# Edits to a minibinder against a bacterial acetyltransferase

Target acetyltransferase: MKNQNLVIRALDLATDVDKLSDIWLDASLAAHPFIGELRLLEQRQLIEEKYLPNSETWVACIGREPVGFISLIDTFIGGIFVAPDHQEEGIGRRLISYAFDLKGELSLEVYTLNYRAVQFYTTLGFQEVSRRATDDEGLPFENALLRLKS

Starting binder: EDEDEDEDEDERDRRAYRAARRFIGRIILRGGSDEELERQVERKRRALERKYERALREGSSGRELEEILRLLVALPDVYDTYKFFRKENHP

A model of the two together, with the target as the first chain:
Amino acid sequence: MKNQNLVIRALDLATDVDKLSDIWLDASLAAHPFIGELRLLEQRQLIEEKYLPNSETWVACIGREPVGFISLIDTFIGGIFVAPDHQEEGIGRRLISYAFDLKGELSLEVYTLNYRAVQFYTTLGFQEVSRRATDDEGLPFENALLRLKS
Amino acid sequence: EDEDEDEDEDERDRRAYRAARRFIGRIILRGGSDEELERQVERKRRALERKYERALREGSSGRELEEILRLLVALPDVYDTYKFFRKENHP
Repeated sequence: MKNQNLVIRALDLATDVDKLSDIWLDASLAAHPFIGELRLLEQRQLIEEKYLPNSETWVACIGREPVGFISLIDTFIGGIFVAPDHQEEGIGRRLISYAFDLKGELSLEVYTLNYRAVQFYTTLGFQEVSRRATDDEGLPFENALLRLKS
Repeated sequence: EDEDEDEDEDERDRRAYRAARRFIGRIILRGGSDEELERQVERKRRALERKYERALREGSSGRELEEILRLLVALPDVYDTYKFFRKENHP
């Protein structure tokens, strides 16, 4: 419904950073209630100063208001974040479709025990390429590399 | 080098970060442990340092030297960015 007015555009570092870090924080708190809020707040400054500028970021807007974004490292999806008030409106799929049209292929890593995320990406056509037994901190959380190809 | 003077610093930075993202994206697709990825990034960094030293000895242009230096800065920044993002909705 509101998706009819959805526009996807490149990140504007001069005007978008505060709103995108708000979206990231709100989405992260909603999706990962077990992650300490203090840790997320410590990471916010890095997102604003390094991670958003250092990645290729595309912003989904309704009107001129950012409501979600996708951050890429070449064809690798670093993350997809949608404001909680706009989740389940297909914005994540729109961002993935936009990125796929740009890149011709996409990849991402997901915890294999996050069955909802695995199902979401599998439904979009991503297929598993490989697995690792530990996550980025050496914890025993298995990760899968998923890929979407033309 | 006169043709390069129209390109501003922001575009030179964006090009270096784009190249760094391409390299990091390729090694991610190869897979491997975090230690293995870190070794591949370090190997690239050392190769860039050797390329810079060779370019100096061969009298390469200042622009070429600067491009190598920009990539030496961008590479760890992009790798850190990858490590951060995989904590959210991914690894």

All structures and binding changes were predicted computationally, and none was measured.

## 1. Positions 78, 80, 84 and 88

The binder edits were V to L at position 78, D to S at 80, F to Y at 84 and E to N at 88. The predicted result was far poorer binding. In the starting design, binder F84 lay against target W24, Q43, I47 and Y51, where an added hydroxyl may have been hard to accommodate. The variant could not be placed reliably, so the cause was unresolved. The starting design remained the template.

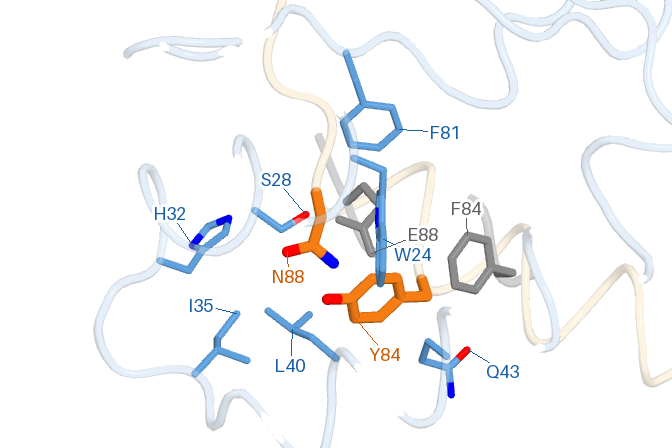
F to Y at 84 and E to N at 88 near target W24, S28 and Q43, with old side chains gray, new ones orange and target residues blue. Throughout, dashed lines are the polar contacts of just the one model drawn; a bond that most other predictions lack is treated as absent in the text.

## 2. Positions 22, 34 and 82

When R to Y at position 22, D to K at 34 and Y to S at 82 were applied, modelled binding weakened greatly. Binder D34 had formed a salt bridge with target R132, whereas K34 hydrogen-bonded to the backbone of target D136. Serine lost the contacts of binder Y82 with target F76 and E109. Either loss could have contributed, and the template was kept.

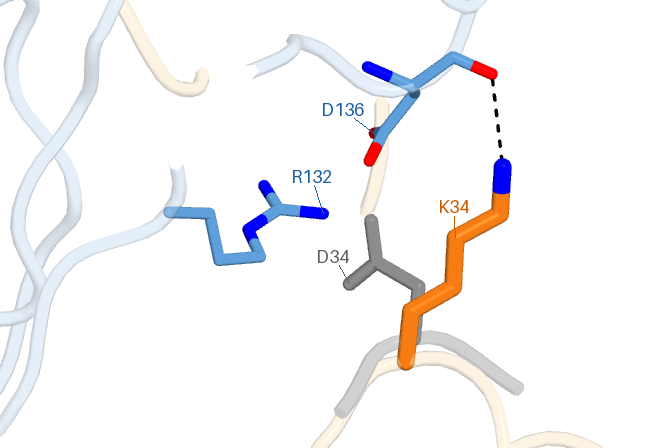
D to K at 34, with target R132 and D136.

## 3. Positions 25 and 90

For G to S at position 25 and H to F at 90, the computed change in binding was an increase. In helix 1, serine supplied a side chain that met target D74 and hydrogen-bonded to T75. In the binder's terminal loop, phenylalanine replaced a loosely engaged histidine and settled against target S28, A31 and H32. Both gains plausibly helped, and this variant became the template.

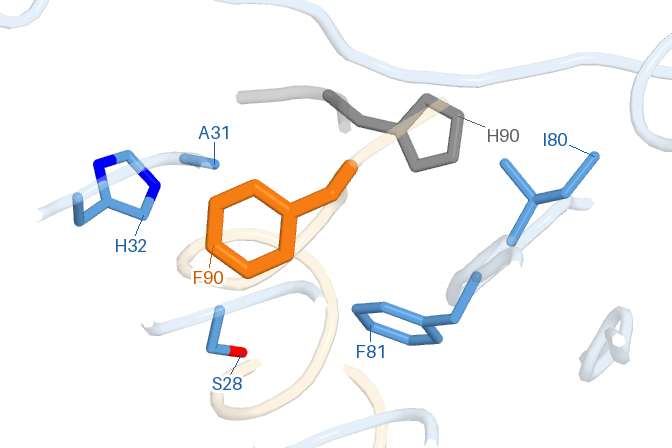
H to F at 90, with target S28, A31 and H32.

## 4. Positions 33 and 37

With S to Y at position 33 and L to M at 37 present, the binder's hold was predicted to loosen sharply. Binder Y33 reached target S130 and L145, but M37 made no lasting contact. The hydrogen bond from the binder's G32 backbone to target R132 disappeared, as did packing between binder Y82 and target E109. These losses may have outweighed the gains, and neither edit was retained.

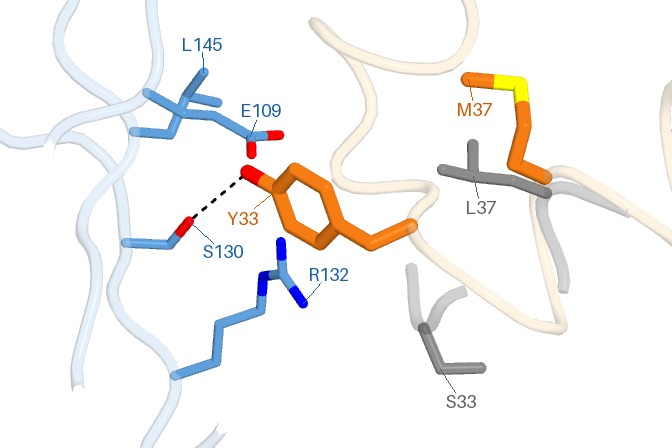
S to Y at 33 and L to M at 37, with target S130, R132 and L145.

## 5. Positions 28, 29 and 91

This trial combined I to L at position 28, L to T at 29 and P to N at 91. The net prediction was improved binding. Binder L28 still rested on target F76, the backbone of binder T29 bonded to target R147, and residue 91 gave up its packing against target A117. Binder S25 and Y82 gained hydrogen bonds to the target's I73 backbone and R132, respectively, suggesting better seating of unedited residues. All three edits entered the template.

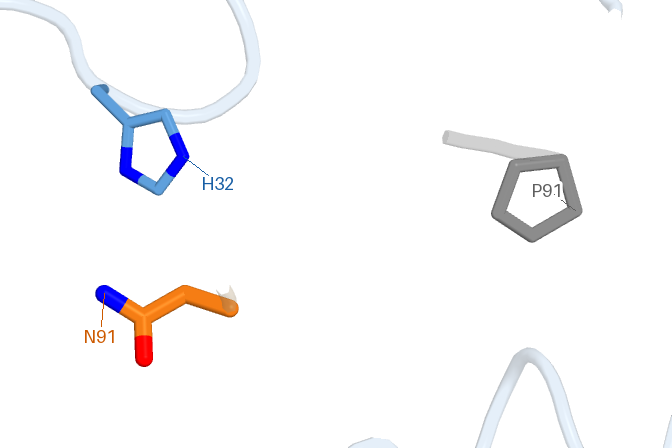
P to N at 91, with target H32.

## 6. Positions 25, 28 and 86

Once S to E at position 25, L to F at 28 and R to I at 86 were introduced, the interaction was expected to weaken greatly. Binder S25 had fitted against target I73, D74 and T75, and binder R86 had paired with target D136. Glutamate might have crowded or repelled the acidic D74, and isoleucine cannot form a salt bridge, but no dependable pose emerged to confirm either idea. The template stood.

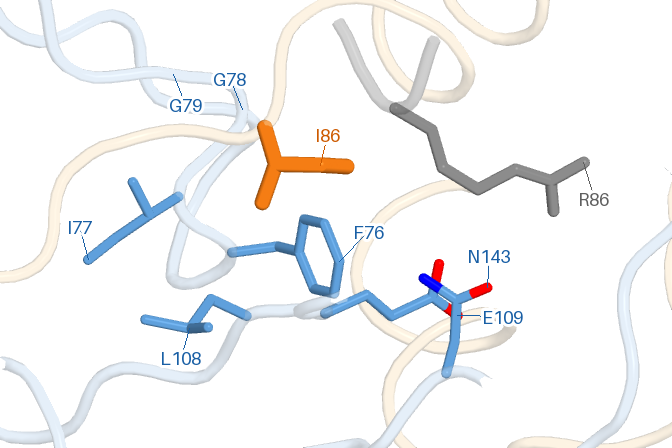
R to I at 86, overlaid on the earlier pose near target F76, G78 and E109.

## 7. Positions 25, 84, 90 and 91

For S to T at position 25, F to M at 84, F to T at 90 and N to D at 91, the computed effect was a large decrease in binding. Binder T25 lacked serine's hydrogen bonds to target T75. Binder M84 retained target Q43 and I47 but lost W24 and Y51, aromatic neighbors that probably suited a phenyl ring better. The terminal loop also shifted its contacts, so no single edit could be blamed. The template was unchanged.

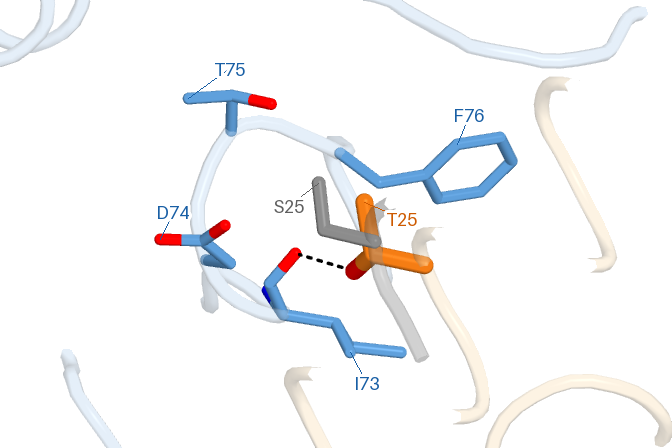
S to T at 25, with target I73, D74, T75 and F76.

## 8. Positions 25, 81 and 86

Given S to N at position 25, T to A at 81 and R to K at 86, the predicted hold stayed about the same. Binder N25 hydrogen-bonded to target D74 and T75, and binder A81 still met target Y51. Lysine formed a salt bridge with target E109, replacing arginine's bridge to D136. Comparable interactions apparently stood in for the old ones, and the edits were not adopted.

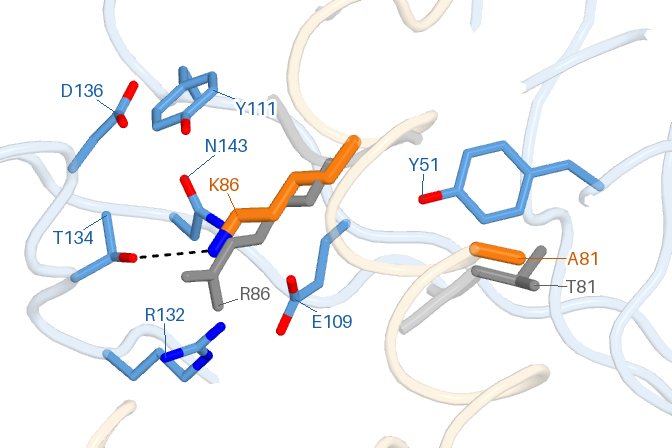
R to K at 86 and T to A at 81, with target Y51, E109 and D136.

## 9. Positions 29, 32, 88 and 89

The edits were T to V at position 29, G to V at 32, E to N at 88 and N to S at 89. Overall, predicted binding improved. Binder residue 88 stayed against target W24 while exchanging a salt bridge with R39 for a hydrogen bond to Q43, and binder F90 gained packing against target H32. The other edited residues only grazed the target, and backbone bonds to target R147 and R132 were lost. The benefit may therefore have arisen near the end of helix 3. This variant became the template.

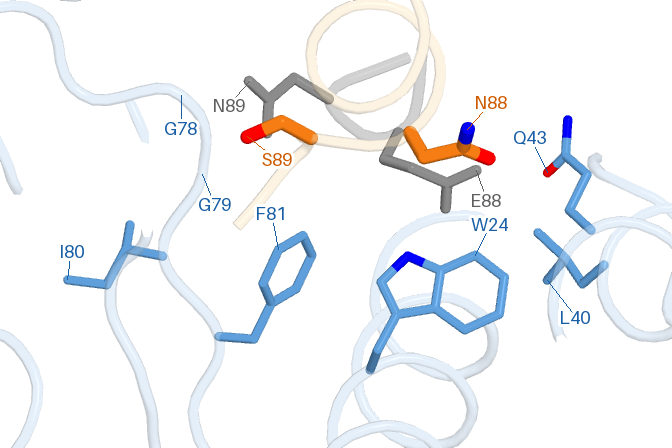
E to N at 88 and N to S at 89, with target W24, Q43 and F81.

## 10. Positions 38 and 80

When E to R at position 38 and D to E at 80 were applied, modelled binding persisted essentially unchanged. Binder residue 38 had no stable target partner in either form. The longer E80 lost aspartate's salt bridge to target K50, suggesting that this pair was dispensable. The template was retained.

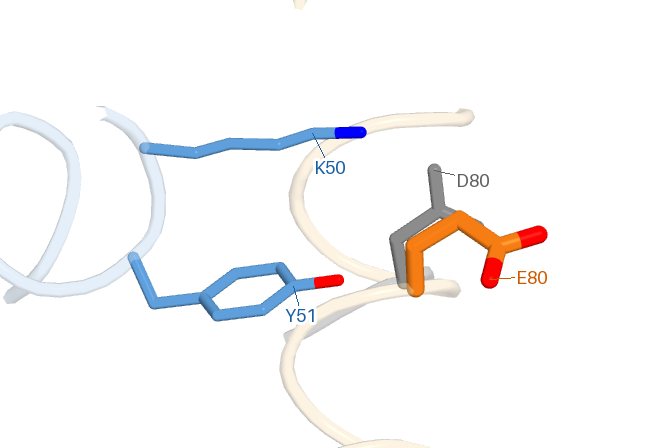
D to E at 80, with target K50 and Y51.

## 11. Positions 77, 80, 85 and 90

For D to E at positions 77 and 80, F to L at 85 and F to Y at 90, the computed binding change was negligible. The glutamates lost bonds to target N54 and K50, and binder L85 kept target G78 and F81 but not I47 or S71. Binder Y90 packed broadly and hydrogen-bonded to target S28 and the W24 backbone, perhaps offsetting those losses. Nothing was carried forward.

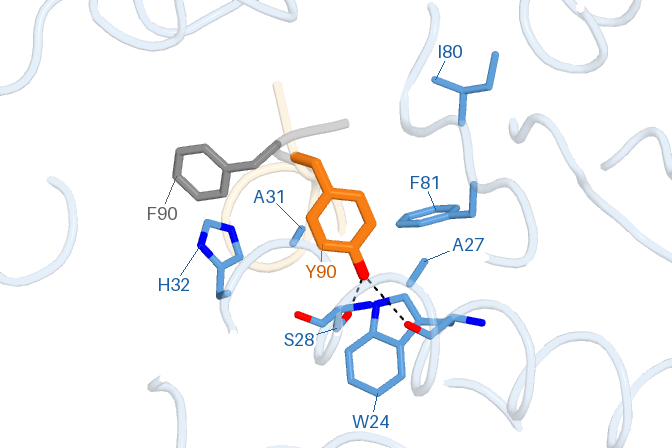
F to Y at 90, with target W24, S28, H32 and F81.

## 12. Positions 38 and 87

With E to R at position 38 and K to E at 87 in place, the binder's grip was expected to remain similar. Binder K87 had only brushed target Y111 and D136, and neither new residue engaged the target consistently, which probably explained why both charge reversals were tolerated. The template stayed as it was.

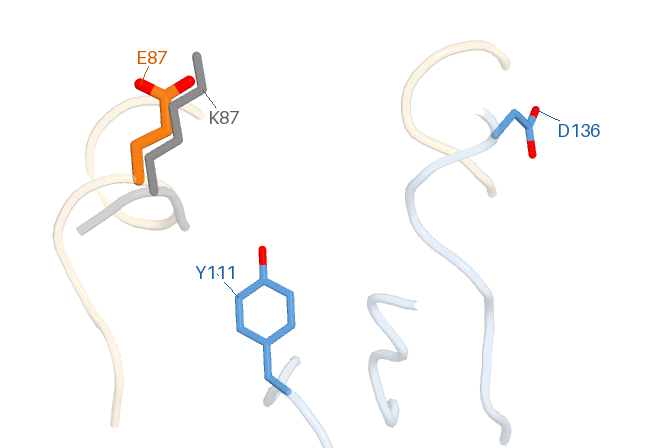
K to E at 87, with target Y111 and D136.

## 13. Positions 28, 88, 89 and 90

This trial made four reversions: L to I at position 28, N to E at 88, S to N at 89 and F to H at 90. The outcome was poorer predicted binding. Binder I28 preserved contact with target F76, but binder E88 bonded to target S28 instead of Q43, and histidine lost phenylalanine's contacts with target H32 and N114. Binder R86 also lost its bridge to target D136, pointing tentatively to the binder's C-terminal region. The reversions were discarded.

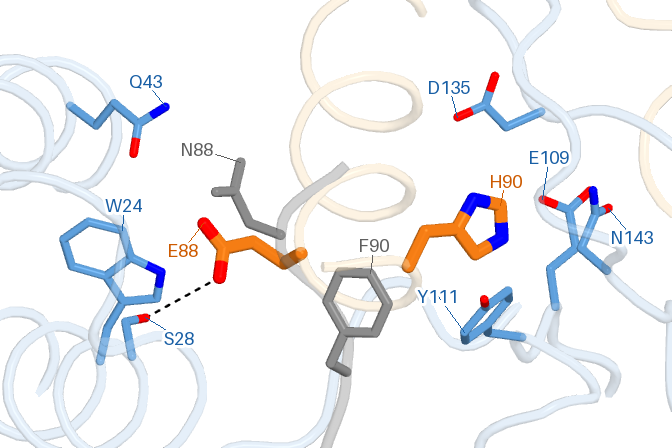
F to H at 90 and N to E at 88, with target S28, Q43 and Y111.

## 14. Positions 90 and 91

After F to L at position 90 and N to A at 91, the modelled interaction remained about as strong. Binder L90 kept the packing against target Y111 and the backbone bond to N114, while the backbone of binder A91 bonded to target H32. An aromatic ring thus seemed unnecessary at 90 in this pairing. The template was not replaced.

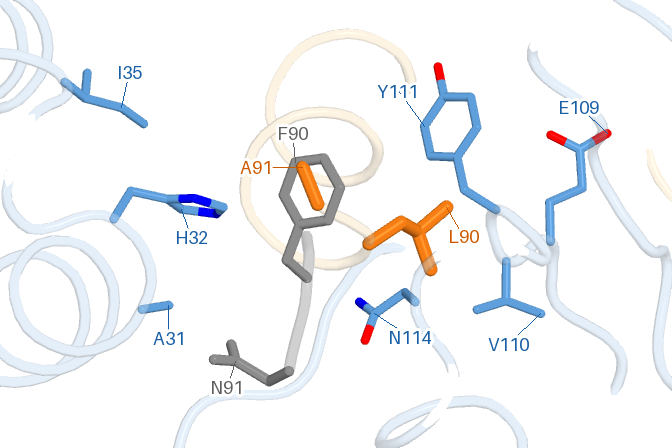
F to L at 90 and N to A at 91, with target H32, Y111 and N114.

## 15. Positions 17, 84 and 88

For Y to E at position 17, F to P at 84 and N to Y at 88, computed binding showed a large decrease. Binder residue 17 lost contact with target N54, and binder Y88 met target I35 and L40 instead of W24 and Q43. Of phenylalanine's partners, proline retained only target Y51 and, lacking a backbone amide hydrogen, may also have destabilized helix 3. The edits were dropped.

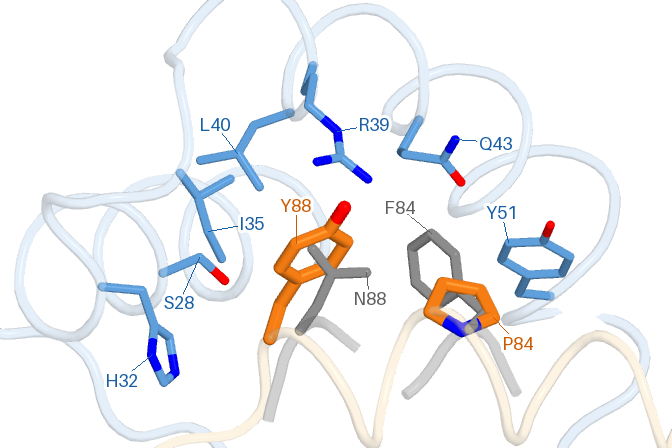
N to Y at 88 and F to P at 84, with target I35, L40 and Y51.

## 16. Positions 32, 77, 82 and 90

With V to D at position 32, D to R at 77, Y to I at 82 and F to Y at 90, the predicted hold loosened. Binder I82 kept target I73 but lost tyrosine's packing on F76 and hydrogen bonds to E109 and R132, a plausible source of the decline. Binder R77 lacked aspartate's bond to target N54, and binder Y90 moved to target A117, F120 and Y121. The template was kept.

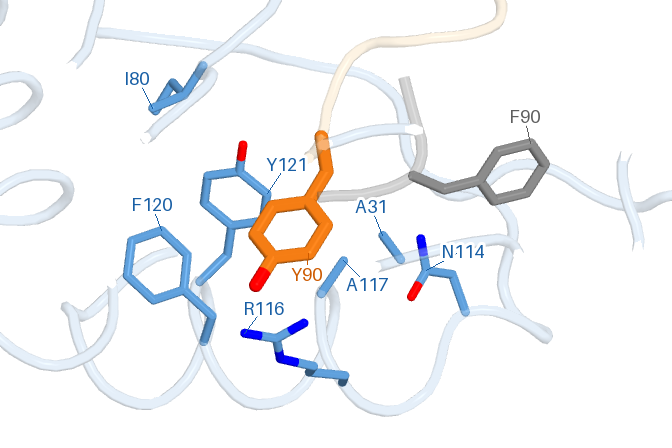
F to Y at 90, with target A117, F120 and Y121.

## Final design and target preferences

The best design came from trial 9, included edits from trials 3 and 5, and was predicted to bind far better than the start.

Final binder: EDEDEDEDEDERDRRAYRAARRFISRILVRGVSDEELERQVERKRRALERKYERALREGSSGRELEEILRLLVALPDVYDTYKFFRKNSFN

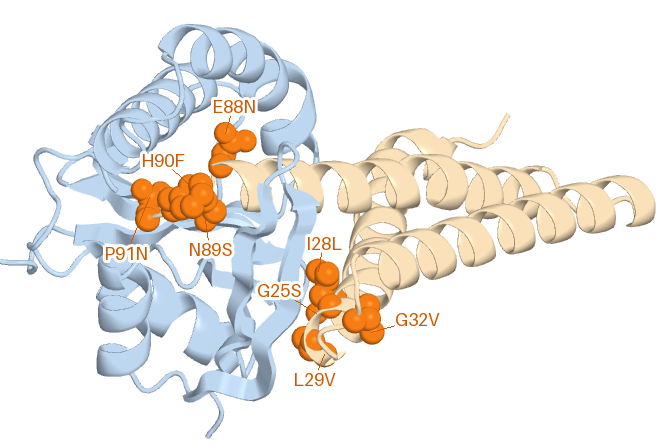
The final complex, with the target pale blue, the binder pale orange and side chains differing from the start as orange spheres.

The predictions favored an aromatic center on binder helix 3, with F84 against target W24, I47 and Y51, and Y82 combining ring packing on target F76 with hydrogen bonds to E109 and R132. On helix 1, they favored serine or asparagine at 25, bonding to target T75, and an aliphatic residue at 28. Near the binder's C terminus, they favored N88 and a hydrophobic or tyrosine side chain at 90, and accepted either arginine or lysine at 86. Binder positions 38 and 87 tolerated charge reversal.

Because edits came in groups, these assignments remained inferences. The changes to avoid, each seen only in variants with weaker predicted binding, were replacing binder Y82 or F84, placing glutamate or threonine at 25, and introducing a bulky residue at 33 or a positive charge at 34 beside target R132.